The starting design is a 94-residue helical minibinder, modelled against a bacterial ACT domain-containing protein.

Starting binder: EEKYLTPEQKIKYNAVAKKFLNDFDNYLKEKNIDPKAFLKFLKNAGINEEIFLKLLLYAFKEEGLDFDKDISEEYKKKLARELYNEFIELLESQ

Target: MAVATQKSQSDPVRQFSIFLANKAGRLLELIRILHSRQVHVVALTILDTTDSSIVRMVVDDPDQARAIFHEQAVAHTESTVVAVELGAATELPKVLSSLLEAEINILTTYAFLVRPEARPALCLNLDDNELGAQVLGRGGFKLLGQGDISR

The binder's first three helices form the interface. Its Phe20, Phe24, Tyr27, Phe38 and Phe41 lie along the target helix running from Ala89 to Glu101. Binder Ala45, Ile47 and Ile51 meet a target strand at Thr109, while binder Leu55 and Tyr58 reach the target loop around Pro120. Every structure here is a prediction, and every outcome is computed from those structures rather than measured. All changes are made in the binder.

Q: What happens when Gly46Ile and Ile51Val enter the starting design together?

A: The predicted effect is negative, so the starting design remains the running best. Loop position 46 has no stable target contact before or after. In helix 3, the shorter Val51 trades target Thr109 for Tyr110, and binder Ala45 loses its backbone hydrogen bond to Thr109. This variant cannot separate the two changes.

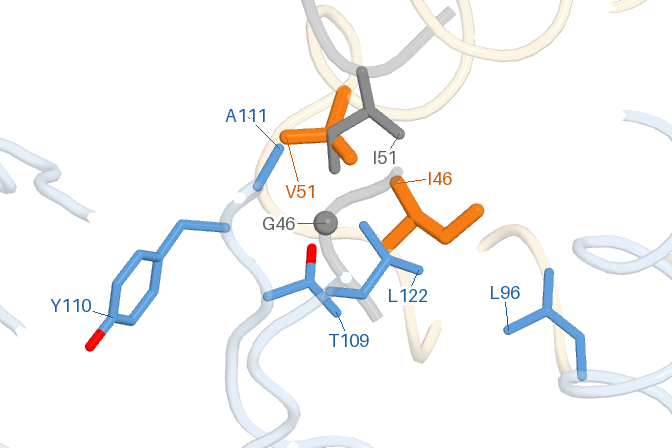
Gly46Ile and Ile51Val near target Thr109, Tyr110 and Ala111, with old side chains gray, new ones orange and target residues blue. Dashes in these pictures mark polar contacts in a single prediction; a bond that most other predictions lack is treated as absent in the text.

Q: How do Asp68Val in helix 4 and Lys76Arg in helix 5 fare?

A: Their predicted effect is positive, and both are carried forward. Neither position steadily touches the target, so direct contacts do not explain the gain. Elsewhere, binder Ile33 and Ala59 pick up target Glu101 and Ala89, while some other contacts lapse.

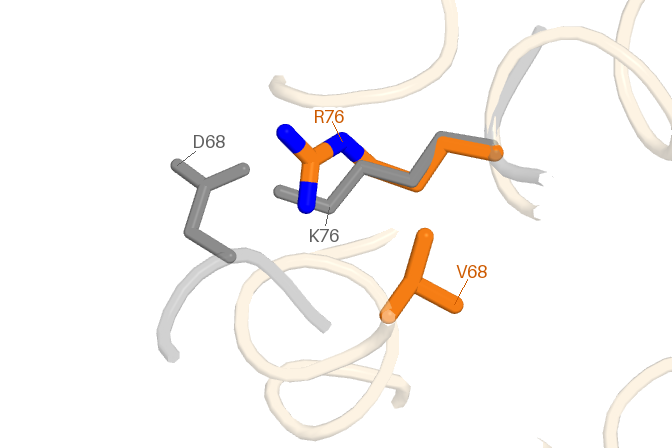
Asp68Val and Lys76Arg, with the old binder laid onto the new pose and no target residue near enough to draw.

Q: What follows from pairing Lys31Ile with Phe41Leu?

A: The predicted effect is strongly negative, and the pair is dropped. In helix 1, Lys31 only grazes target Glu101, whereas Phe41 in helix 2 nestles among target Leu96, Leu99, Leu100 and Ile106. The variant cannot be placed reliably on the target. Leucine may be too small for that hydrophobic patch, though either change could be responsible.

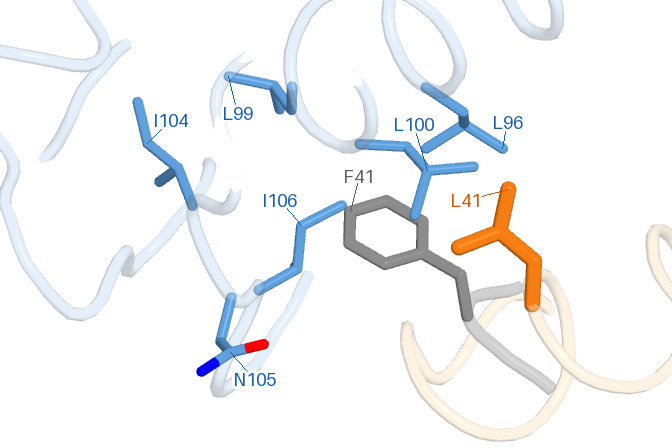
Phe41Leu beside target Leu96, Leu99, Leu100 and Ile106.

Q: What does Glu62Asp do in the loop after helix 3?

A: It has a positive predicted effect and joins the running best. Glutamate merely brushes target Gly87, but aspartate forms a salt bridge with target Arg119. The charge is the same, so the shorter side chain probably positions it better.

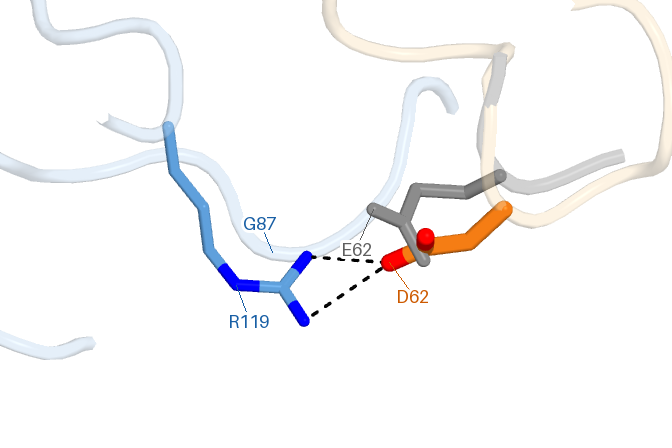
Glu62Asp with target Gly87 and Arg119.

Q: What about Tyr27Pro together with Leu42Tyr?

A: A large negative effect is predicted, and neither is kept. In helix 1, Pro27 retains target Lys94 but exchanges Ser97 for Pro93. In helix 2, Tyr42 meets target Leu96 just as leucine does. Proline lacks the backbone NH needed for helical hydrogen bonding and may distort helix 1, but its share of the loss is unknown.

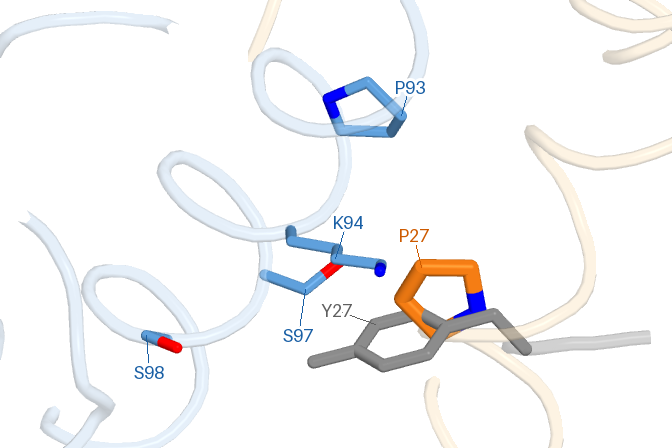
Tyr27Pro near target Pro93, Lys94 and Ser97.

Q: How does Ile51Val behave alone?

A: Its predicted effect is negative, so isoleucine stays. In the running best, Ile51 rests against target Leu122. Valine, one carbon shorter, loses that contact and only skims target Leu92, suggesting that this position needs the extra hydrophobic reach.

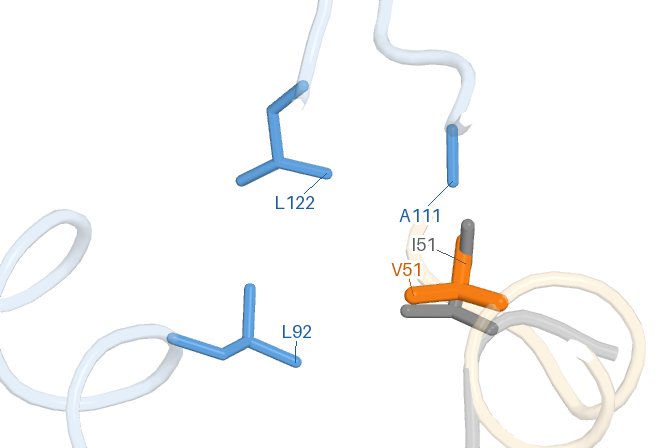
Ile51Val with target Leu92, Ala111 and Leu122.

Q: And how does Gly46Ile behave alone?

A: The predicted effect is positive, and the change is adopted. Where glycine has no lasting contact, Ile46 makes backbone-to-backbone hydrogen bonds with target Leu107 and Thr109 and leans against Thr108. Binder Asn48 also gains a backbone hydrogen bond to Thr109. Beta-branched residues favor an extended backbone, which may help this loop pair with the target strand. The earlier loss with both changes may therefore have come from Ile51Val, although the surrounding design also differed.

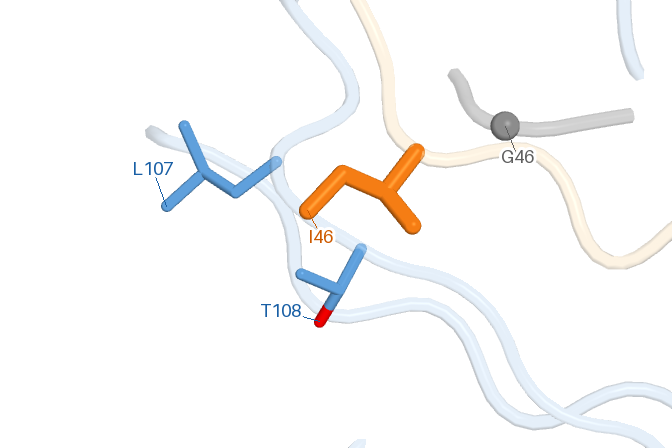
Gly46Ile beside target Leu107 and Thr108.

Q: What comes of Tyr27Phe, which removes a hydroxyl group?

A: The predicted effect is sharply negative, and tyrosine is retained. Either ring contacts target Pro93 and Lys94, so the local contacts do not explain the drop. Farther away, binder Ile33, Leu55 and Ala59 lose target Glu101, Gly87 and Ala88, respectively.

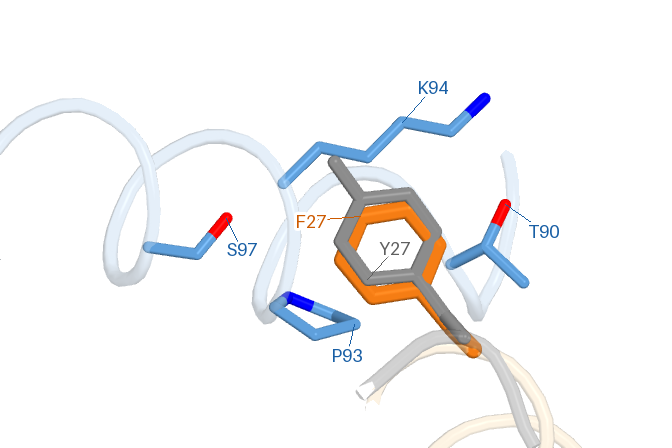
Tyr27Phe with target Thr90, Pro93, Lys94 and Ser97.

Q: How does the loop after helix 2 respond to Ala45Phe?

A: The change is rejected, with a strongly negative predicted effect. Alanine's methyl group sits against target Ile106, while the variant has no dependable placement. There may be no room for a ring so close to the target strand.

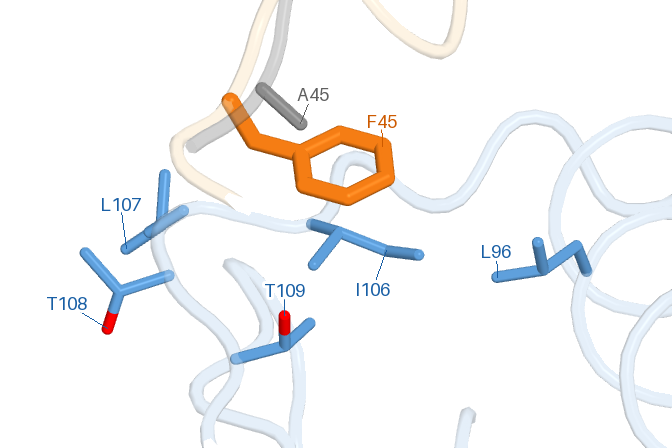
Ala45Phe near target Leu96 and Ile106 through Thr109.

Q: What does Phe20Tyr do in helix 1?

A: It has a large negative predicted effect, so Phe20 remains. Tyrosine keeps target Ala89 and adds Thr90, but binder Phe24 loses target Leu92 and binder Tyr27 loses target Pro93. Accommodating the hydroxyl may unsettle the rest of the helix.

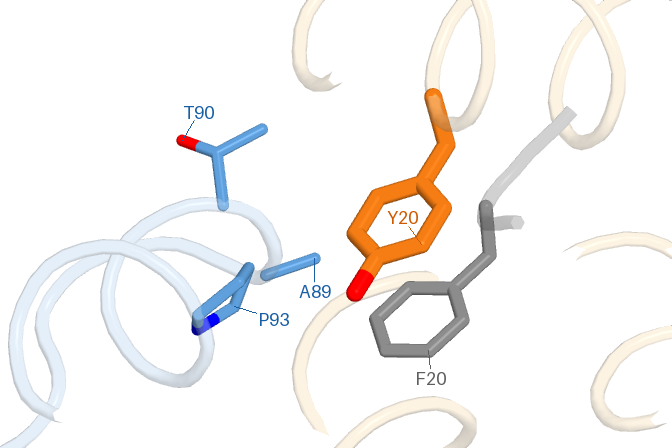
Phe20Tyr beside target Ala89, Thr90 and Pro93.

Q: What happens when Ala45Ser is combined with Leu55Arg?

A: Together they have a strongly negative predicted effect and are discarded. Ser45 still touches target Ile106. In helix 3, Leu55 contacts target Leu86, Gly87, Ala89 and Leu92; arginine gives up Ala89, reaches Pro120 and hydrogen-bonds to the backbone of Leu86 and Gly87. The binder shifts, and its Ile46 loses the backbone bond to target Leu107. A charge in this nonpolar patch is a plausible cause, but the serine may contribute.

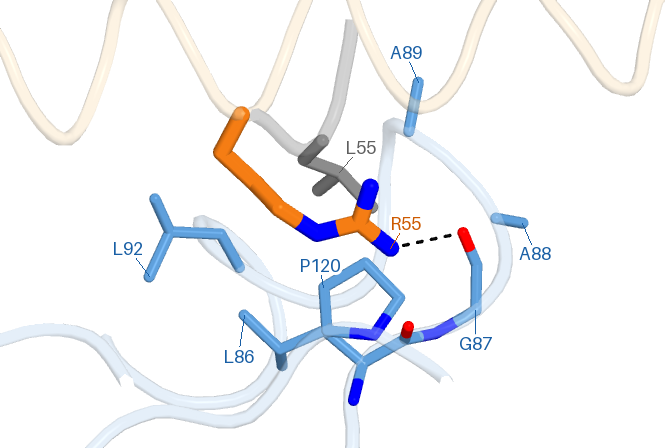
Leu55Arg among target Leu86, Gly87, Ala89, Leu92 and Pro120.

Q: What does Phe41Leu do by itself?

A: The predicted effect is heavily negative, and Phe41 stays. Without the ring against target Leu96, Leu99, Leu100 and Ile106, no reliable binding pose emerges. This change alone could account for the earlier result with Lys31Ile. The patch appears to need a broad side chain as well as a hydrophobic one.

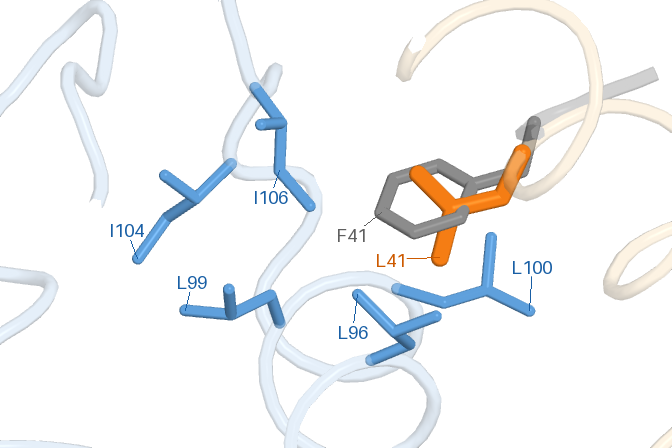
Phe41Leu with target Leu96, Leu99, Leu100, Ile104 and Ile106.

Q: How does Ile46Tyr compare with the running best?

A: Its predicted effect is strongly negative, so isoleucine is kept. Tyr46 only brushes target Leu107, giving up the backbone pairing and the contact with Thr108. Binder Asn48 also loses its bond to target Thr109. Since neither glycine nor tyrosine supports the pairing, isoleucine's shape probably matters more than bulk.

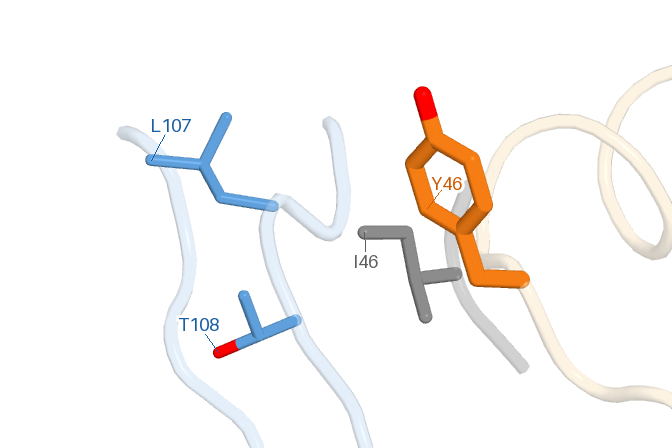
Ile46Tyr beside target Leu107 and Thr108.

Q: What results from Phe24Met in helix 1?

A: A positive effect is predicted, making this the running best. Methionine preserves the contacts with target Leu92 and Pro93. Binder Leu28 now reaches Pro93 and binder Leu55 reaches target Ala88, although contacts from binder Ile33 to target Glu101 and binder Ala59 to target Ala89 lapse. A flexible nonpolar chain may let the helix settle more snugly.

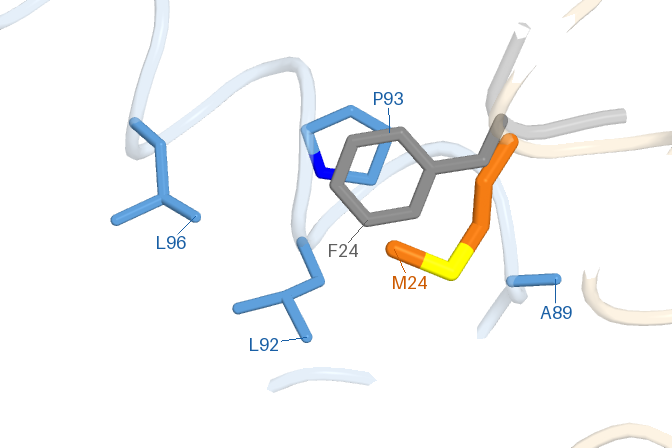
Phe24Met near target Ala89, Leu92, Pro93 and Leu96.

Q: What if Ile51Val is paired with Asp62Glu?

A: The predicted effect is large and negative, and both are left behind. Ile51 by now contacts target Leu86, Ala111 and Leu122, whereas valine scarcely reaches the latter two, and the binder moves. Neither acid at position 62 holds a steady contact here, so the earlier salt bridge cannot explain the loss. Poorer filling at 51 fits the other valine variants, but is not isolated here.

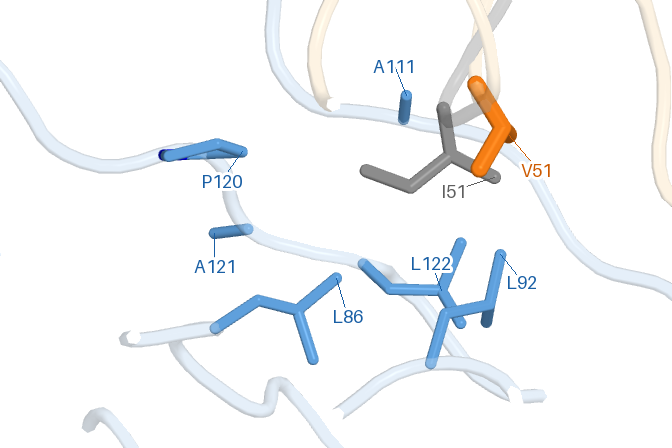
Ile51Val among target Leu86, Leu92, Ala111 and Leu122.

Q: How do Leu55Gly and Tyr58Met fare together in helix 3?

A: They are set aside with a strongly negative predicted effect. Leu55 spans target Leu86 through Ala89, plus Leu92 and Pro120, while glycine only grazes Leu86 and Pro120. Tyr58 covers target Gly87, Ala118, Arg119 and Pro120, of which methionine keeps just Pro120. Both changes strip away contact, and glycine may also loosen the helix.

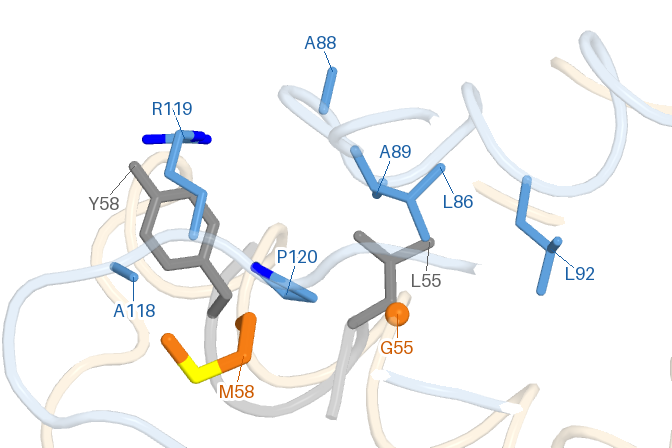
Leu55Gly and Tyr58Met with target Leu86, Leu92, Arg119 and Pro120.

Q: What does Tyr58Met do on its own?

A: The predicted effect is again strongly negative, so Tyr58 is retained. Its contacts shrink to target Pro120, the pose shifts, and binder Met24 and Tyr27 lose target Leu92 and Pro93. The broad ring may brace the whole binder against the target loops.

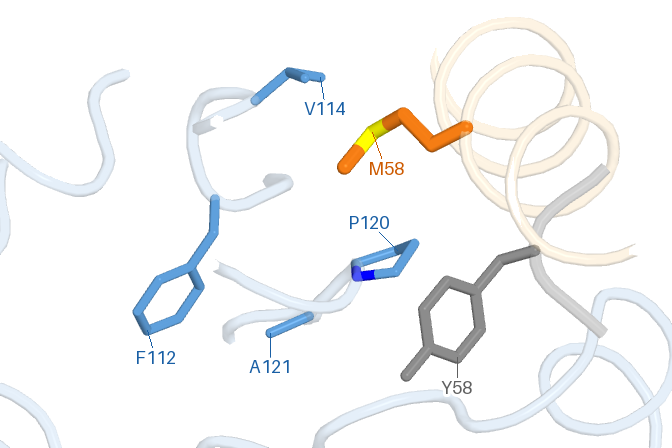
Tyr58Met near target Phe112, Val114, Pro120 and Ala121, with the old binder laid onto the new pose.

Q: How does Phe20Tyr fare with Met24 in place?

A: A large negative effect is predicted, leaving the running best unchanged. Either ring touches target Ala89, but binder Met24 loses target Leu92 and binder Tyr27 loses target Thr90 and Pro93. This echoes the earlier Tyr20 variant, supporting the inference that the hydroxyl disturbs how helix 1 sits.

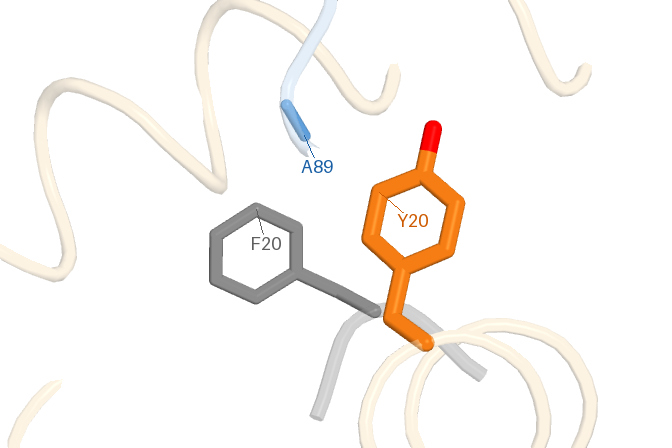
Phe20Tyr beside target Ala89.

The best design overall carries Phe24Met, Gly46Ile, Glu62Asp, Asp68Val and Lys76Arg. Their combined predicted effect is strongly positive relative to the start, and the interface is modelled with confidence.

Final binder: EEKYLTPEQKIKYNAVAKKFLNDMDNYLKEKNIDPKAFLKFLKNAIINEEIFLKLLLYAFKDEGLDFVKDISEEYRKKLARELYNEFIELLESQ

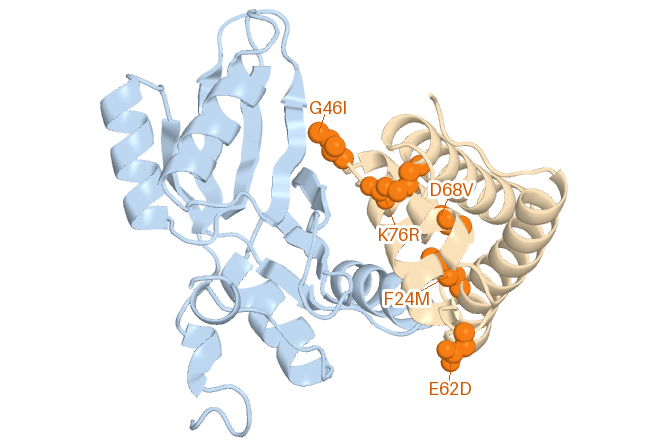
The whole final complex, with the target pale blue, the binder pale orange and side chains that differ from the start as orange spheres.

The predictions favor a closely fitted hydrophobic face joined to a short stretch of backbone pairing. Along the target helix, they prefer binder Phe20, Tyr27 and Phe41, with flexible Met24 against target Leu92 and Pro93. At the target strand, they favor a small residue at binder position 45 and beta-branched Ile46, whose backbone pairs with target Leu107 and Thr109. In binder helix 3, they favor the reach of Ile51, the nonpolar bulk of Leu55 and the ring of Tyr58. Binder Asp62 and the Val68 and Arg76 pair are also favored, though none has a steady contact in the final model.

The predictions argue against shrinking binder positions 41, 51 or 58, placing large rings at 45 or 46, adding a hydroxyl at 20 or removing the one at 27. Proline at 27 and glycine or arginine at 55 also look unfavorable, although each appears only alongside another change.